Substitutions in a nanobody against a SpoIIAA-like protein from Halovenus

Target sequence: MSLDELPFEITHKIKHGVLVADDTEWDGDTEYAEIMEEDWTTKARQSNVKGAVTIFGDKIDLGKETQNHFAEYWGPKADKAGIDRLAFVSDGIKARAVGANIDTAETTVEIFNDVDEAIEWARPE

Starting nanobody, numbered sequentially along the chain: QVQLVESGGRLVQTGGSLRLSCAASGDTFSNYDMGWFRQAPGKEREFVAAISSSGDETYYADSVAGRFTISRDNAKNTVALQMNSLKPEDTAIYYCAADLASRSRFRWEYWGQGTQVTVSS

Folding the sequences together gives this model.
């Protein structure tokens, strides 16, 4: 399944060993989550990819349902893909809600309000 | 370096109201984003509400949106949580938390000791 089949624009690109997911046009509707997650997982498993950054825009609601989805799916998928550092980028005060609920075994998760700082943090040493 | 002390927790009836307060000291309060968390017995601590250092932005968990209001008074170094239409599910220890607003990597660095809120049927 290809990202081109989504009714909104998503990009998943690897830059300097960091998988950068621009999900800013996604509103959190789980109908399309499997397509997005399959593409993400395929790219995250590449041997040169040790860091990941996921960027949210204004359309997503970071309420409890969305936070639970992140805890159940994104954290474990990052662990399984061998990601060492996973950053979530959200602006404003809603970013404060996200960090308390993400639980992973091997992946370090951090929340940022700046994309460039998140990418730099997520880069492999 | 920041100390946070919560107050105002008590027993209230379902449908009642309660105002929690958190007093901050030890640094320049207006540099900090503030938040409230709660933890019910046997459950993980969960986010309740947050307010930006200026007071211009707020964000609420879905379970409390429309019922709870976070506010701050930077002149008095306090943050408050007004809780209306209380339900038994709101029973928890409520914690005040703080973190530097300028920090690009978000985490809640400072925490209070908590205040118990009990909502009876």
């Amino acid at each position: 399944m290809s990202l081109d089949e989504l009714p909104f624009e998503i990009t998943h690109k690897i830059k300097h060993g960091v998988l950068v997911a621009d999900d800013t046009e996604w509103d959190g509707d789980t109908e399309y989550a499997e397509i997005m997650e399959e593409d993400w997982t395929t790219k995250a498993r590449q041997s040169n990819v040790k860091g990941a950054v996921t960027i949210f825009g204004d359309k997503i609601d970071l309420g409890k349902e969305t936070q639970n989805h992140f805890a159940e799916y994104w954290g474990p998928k990052a662990d399984k893909a061998g990601i060492d550092r996973l950053a979530f980028v959200s602006d404003g005060i809603k970013a404060r809600a996200v960090g308390a609920n993400i639980d992973t075994a091997e992946t370090t998760v951090e929340i940022f309000n700046d994309v460039d700082e998140a990418i730099e943090w997520a880069r492999p040493e | 370096q920041v100390q946070l002390v919560e107050s105002g927790g008590r027993l209230v009836q379902t449908g009642g109201s309660l105002r929690l307060s958190c007093a901050a000291s030890g640094d320049t309060f207006s540099n900090y984003d503030m938040g409230w968390f709660r933890q019910a017995p046997g459950k993980e601590r969960e986010f309740v509400a947050a307010i930006s250092s200026s007071g211009d932005e707020t964000y609420y968990a879905d379970s409390v949106a429309g019922r709870f209001t976070i506010s701050r008074d930077n002149a008095k170094n306090t943050v408050a949580l007004q809780m209306n239409s209380l339900k038994p599910e709101d029973t928890a220890i409520y914690y005040c938390a703080a973190d530097l607003a300028s920090r690009s990597r978000f985490r809640w660095e400072y925490w209070g000791q908590g205040t118990q809120v009990t909502v009876s049927s």

However plausible they look, the structures and binding effects here are computed predictions, not measurements.

1. The F106E variant is predicted to associate with the target less readily than the starting design, which stays the current lead. In the binder's CDR3, Phe106 lies against target Ala95, Arg96, Ile111 and Asn113, and its backbone hydrogen-bonds to that of Ile111. Glutamate might seem a natural partner for target Arg96, but the variant cannot be placed reliably. Perhaps a carboxylate is too costly to bury on this partly nonpolar patch.

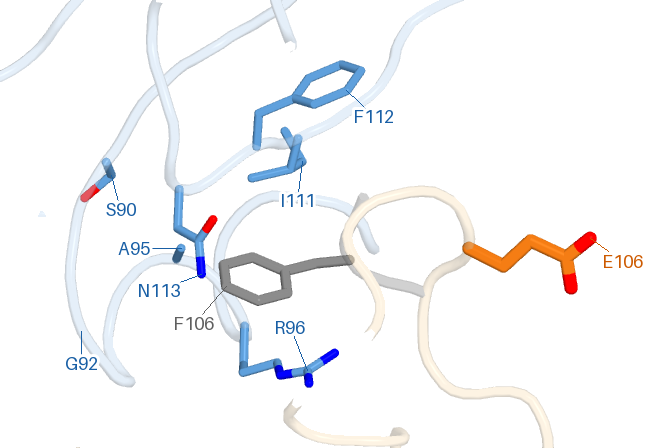
F106E overlaid on the earlier pose, with the old side chain gray, the new one orange, and target residues, including Ala95, Arg96 and Ile111, blue. In every panel, a dashed line is a polar contact in that particular model; the description keeps to bonds found in a majority of the models.

2. The predicted effect of S52N, A101L and R105I together is weaker binding, so none is kept. Binder Ser52 and Ala101 only graze target Ile93 and Arg96, respectively, while binder Arg105 rests on target Glu110, Phe112 and Trp121. Losing a long, positive side chain from that acidic and aromatic surface could hurt, but the variant has no dependable pose and the substitutions cannot be separated.

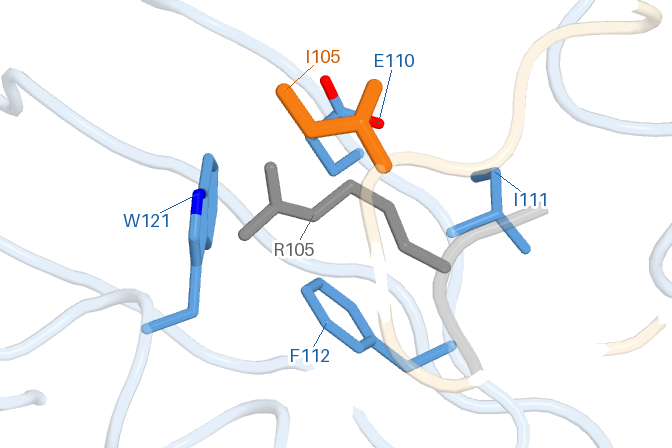
R105I overlaid on the earlier pose, beside target Glu110, Phe112 and Trp121.

3. The binder with D99G and F106T is predicted to outbind the current lead, and replaces it. Binder Asp99 gives up its salt bridge to target Arg96, but Gly99 and Thr106 both hydrogen-bond to that arginine through their backbones. Thr106 keeps only the Arg96 part of phenylalanine's packing, and binder Glu46 now meets target Lys64. The smaller residues may let CDR3 settle around the arginine, though neither earns the credit alone.

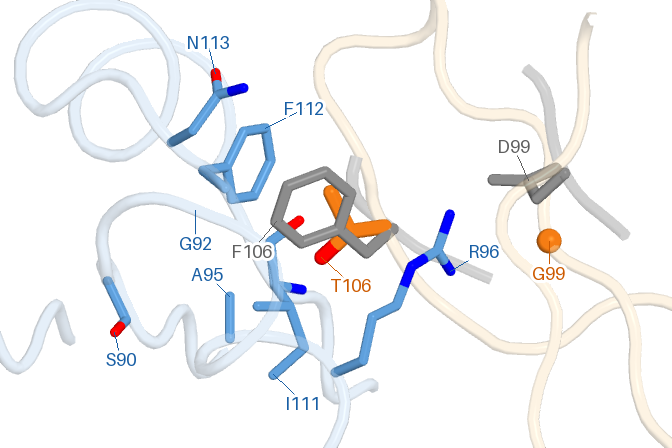
F106T and D99G, with target Ala95, Arg96, Ile111 and Asn113.

4. It seems that G99E, R105T and T106F, placed in the current lead, are unfavorable to predicted binding. Binder residues 99 and 106 lose their backbone hydrogen bonds to target Arg96, and binder Asp33 stops packing against it. Thr105 scarcely reaches target Glu110. The restored phenylalanine sits differently than at the start, against target Gly99, Val109, Glu110 and Ile111, suggesting that the loop has slipped. The set is dropped.

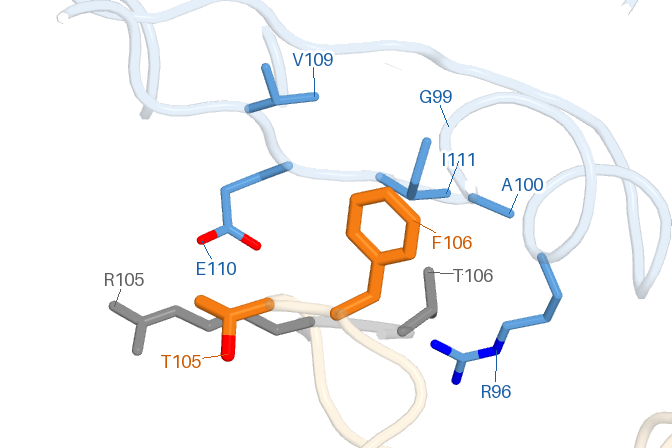
T106F and R105T, with the old binder overlaid on the new pose, near target Arg96, Val109, Glu110 and Ile111.

5. The variant carrying S104H and W108Q is expected to associate far less readily than the current lead. Binder Ser104 only skims the target around Phe112 and Glu117, whereas Trp108 leans on target Arg96 and hydrogen-bonds to its backbone. No trustworthy pose emerges. Glutamine lacks the broad ring that suits packing against arginine, which is a plausible cause, but histidine could also crowd the interface.

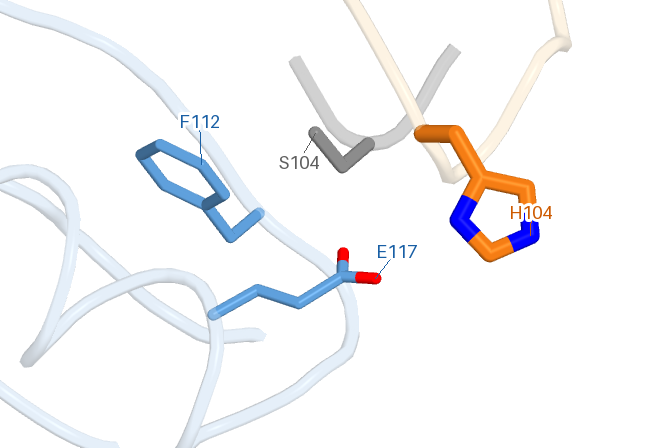
S104H overlaid on the earlier pose, near target Phe112 and Glu117.

6. The computed effect of A50K with R105V is that binding gets much weaker. In the current lead, Ala50 of CDR2 sits against target Ile93, and Arg105 against target Glu110. The variant's placement is uncertain, so I can only infer that lysine brings bulk and charge to a snug hydrophobic contact, that valine loses a useful reach toward the glutamate, or both.

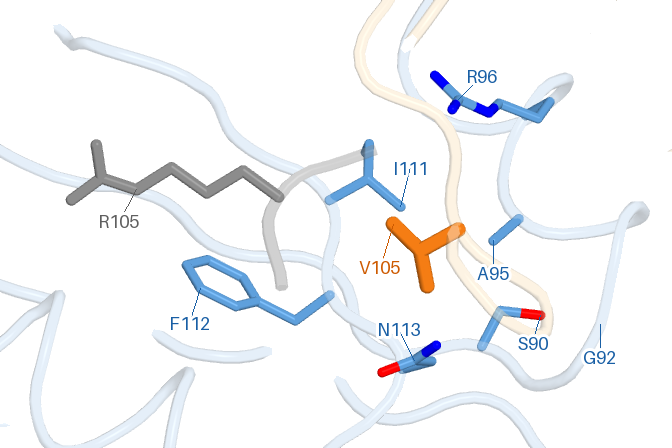
R105V overlaid on the earlier pose, with target Arg96, Ile111 and Phe112.

7. The binder with I51L and S52L is predicted to underperform the current lead by a wide margin. Both original CDR2 residues merely brush target Ile93, and the variant finds no convincing pose, so the contacts do not explain the loss. The design from step 3 carries on.

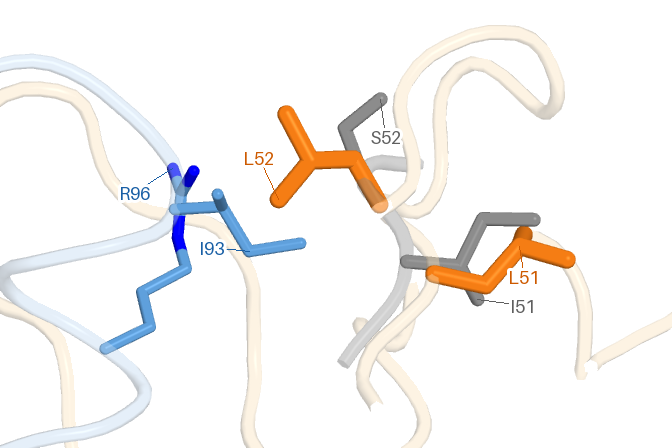
S52L and I51L, with target Ile93 and Arg96.

8. Placed in the current lead, T106R appears highly favorable to modelled binding, and it is carried forward. Binder Arg106 retains threonine's contacts with target Arg96 and extends across Ala95, Ile111, Phe112 and Asn113. It pairs backbone to backbone with Ile111, on a target strand, and hydrogen-bonds to Asn113. Binder Arg107 gains a hydrogen bond to the backbone of target Val109, while binder Tyr59 loses its bond to target Leu62. The long side chain's packing and the new bonds apparently outweigh having a positive charge close to Arg96.

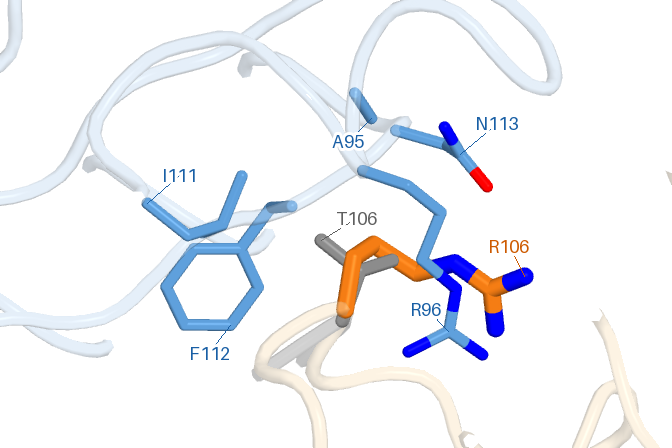
T106R among target Ala95, Arg96, Ile111, Phe112 and Asn113.

9. With R106N, the nanobody is predicted to associate much less readily than the current lead. Binder Asn106 makes only glancing contact with target Glu110 and Ile111, and arginine's packing and hydrogen bonds are gone. Binder Glu44, Ser104 and Arg107 also lose interactions with target Ala71, Glu117 and Val109, respectively, although binder Tyr59 regains its bond to target Leu62. Asparagine is probably too short and polar to hold the loop against the strand, and Arg106 stays.

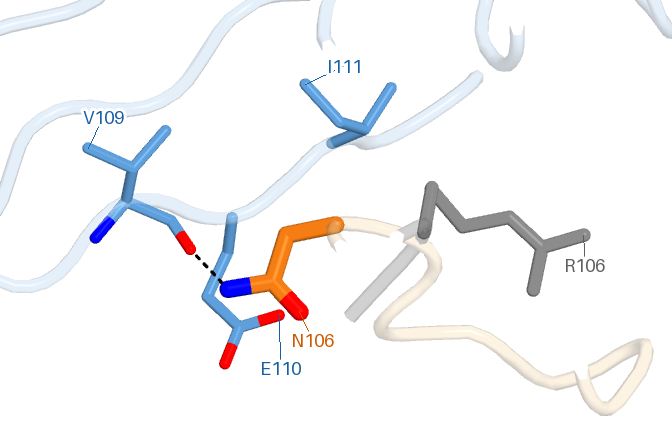
R106N, with the old binder overlaid on the new pose, beside target Val109, Glu110 and Ile111.

10. The expected effect of A101W is far weaker binding, so alanine is retained. Binder Ala101 has only a light contact with target Arg96, and the tryptophan variant cannot be positioned with confidence. A light contact need not mean spare room: the large ring may collide with the target or distort CDR3.

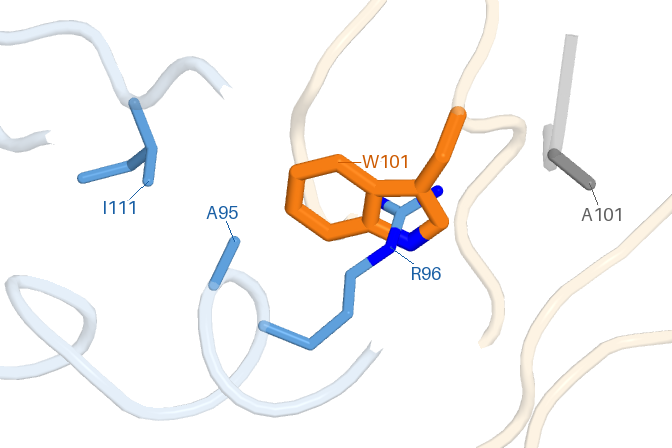
A101W overlaid on the earlier pose, near target Ala95, Arg96 and Ile111.

11. The binder with R105I and R106A falls far short of the current lead in predicted binding. Where binder Arg105 packs against target Glu110 and Phe112, isoleucine hardly engages. Ala106 keeps the backbone hydrogen bond to target Arg96 but loses the packing and the pairing with Ile111, and binder Arg107 lets go of target Val109 and Glu110. Shortening both side chains seems to peel CDR3 off the strand.

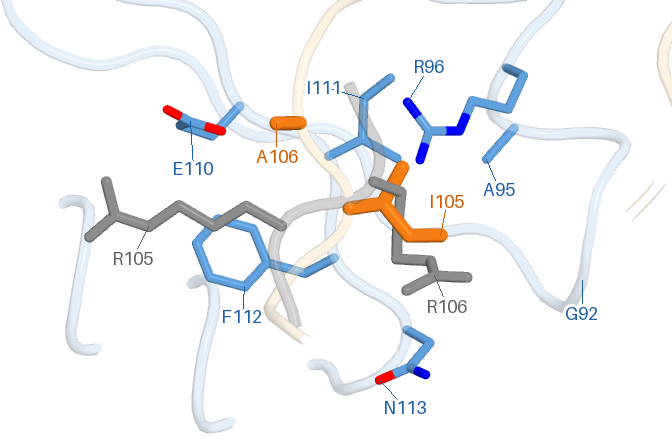
R106A and R105I, with target Arg96, Glu110, Ile111 and Phe112.

12. Introducing Y59L and R105M into the current lead looks unfavorable to computed binding. Binder Tyr59 lies against target Leu62, Lys94 and Ala97 and hydrogen-bonds to the backbone of Ile60, whereas leucine reaches only Ile93 and Lys94. Met105 keeps arginine's packing partners and adds target Trp121, and binder Ser104 gains hydrogen bonds to target Asn113 and Asp114. However, framework residues Glu44, Phe47 and Asp62 lose interactions with target Ala71, Gln67 and Leu62, respectively. The gains around CDR3 apparently cannot cover the losses elsewhere.

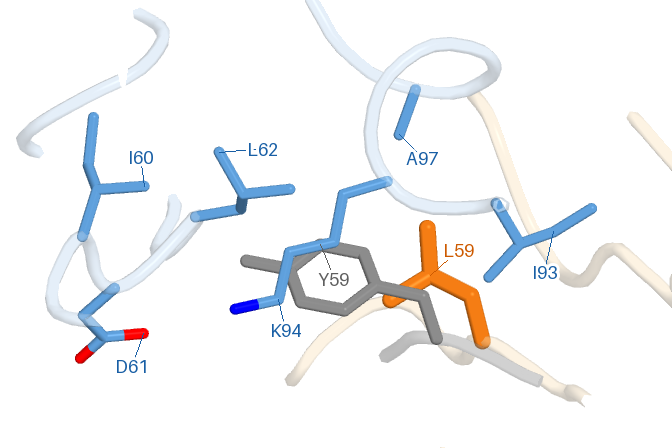
Y59L among target Ile60, Leu62, Ile93, Lys94 and Ala97.

13. The variant with E57H, R106Q and W108Y is predicted to associate far less readily than the current lead. Binder Glu57 packs against target Gly92 and Ile93 and hydrogen-bonds to the Ile93 backbone, at the start of a helix, where a carboxylate is generally welcome. Histidine makes little contact there. Tyr108 still lies on target Arg96 but lacks tryptophan's hydrogen bond, and binder Asp62 loses its backbone bond to target Leu62. Gln106 preserves much of arginine's footprint, minus the Ala95 packing and Asn113 hydrogen bond, so the damage may be shared.

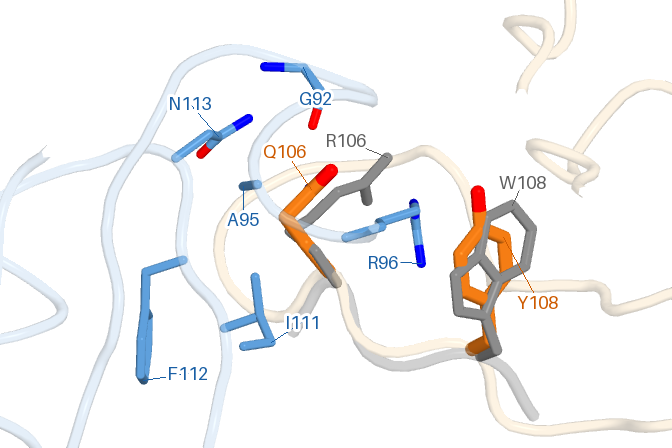
R106Q and W108Y, with target Arg96, Ile111, Phe112 and Asn113.

14. The predicted effect of I51M, T58V and R106L is stronger binding, and this variant becomes the current lead. Binder positions 51 and 58 only graze target Ile93, before and after. Leu106 gives up target Ala95 and Asn113 but still packs against Arg96, Ile111 and Phe112, keeping its backbone hydrogen bonds to Arg96 and Ile111. Leucine plausibly supplies the nonpolar packing without the charge repulsion, although the CDR2 substitutions may contribute too.

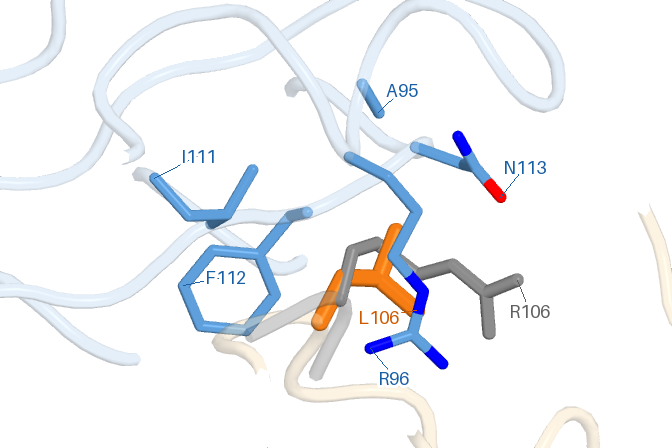
R106L among target Ala95, Arg96, Ile111, Phe112 and Asn113.

15. The binder with M51I, G99I and L106A is expected to underperform the current lead badly. Binder position 51 stays marginal. Ile99 presses on target Arg96 without glycine's backbone hydrogen bond, and Ala106 loses its own bond to Arg96 along with the packing on target Phe112. Binder Asp33, Phe37 and Glu44 stop packing against target Arg96, Ala100 and Ala71, respectively. New contacts from binder Tyr59 to target Asp61, and from binder Ala101 to target Arg96, apparently do not compensate.

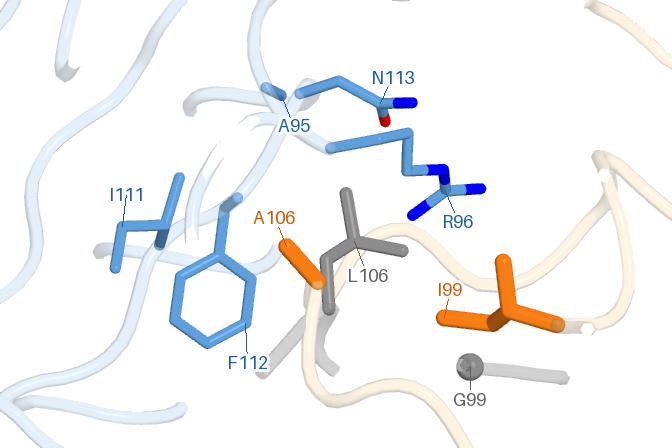
L106A and G99I, with target Arg96, Ile111 and Phe112.

The best design overall comes from step 14. It carries I51M, T58V, D99G and F106L relative to the start, is predicted to bind far better, and has a confidently modelled interface.

Final sequence: QVQLVESGGRLVQTGGSLRLSCAASGDTFSNYDMGWFRQAPGKEREFVAAMSSSGDEVYYADSVAGRFTISRDNAKNTVALQMNSLKPEDTAIYYCAAGLASRSRLRWEYWGQGTQVTVSS

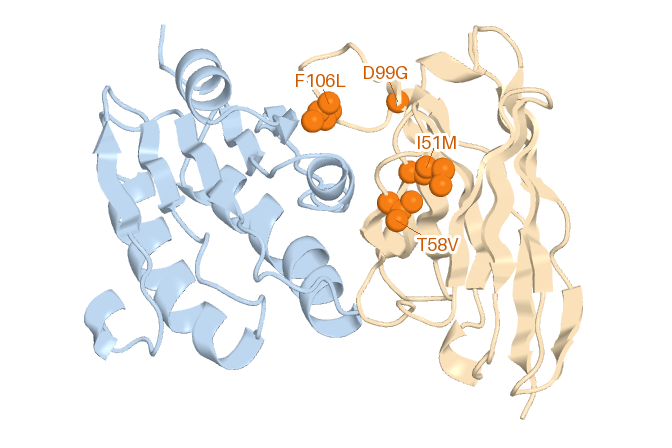
The whole final complex, with the target pale blue, the binder pale orange, and the side chains that differ from the start as orange spheres.

The predictions favor a binder that surrounds target Arg96. Binder Asp33 supplies a salt bridge, Trp108 adds packing and a hydrogen bond, and the backbones of Gly99, Leu100, Leu106 and Arg107 all bond to it. Small residues seem to suit positions 99 and 101. Position 106 appears to want enough aliphatic length to reach target Ile111 and Phe112 while its backbone pairs with the strand. Arginine serves well, and leucine features in the best design.

Around that core, the predictions favor keeping binder Arg105 on target Glu110 and Phe112, a small Ala50 and an acidic Glu57 at target Ile93, and the aromatic Tyr59 across target Leu62, Lys94 and Ala97. These preferences are less certain, since each position changes only alongside others. Framework contacts with target Lys64, Gln67, Ala71 and Ala100 broaden the interface. The clearest things to avoid are glutamate or asparagine at binder position 106 and tryptophan at 101. Combined substitutions also argue against alanine at 106, bulk at 52 or 99, and replacing Trp108.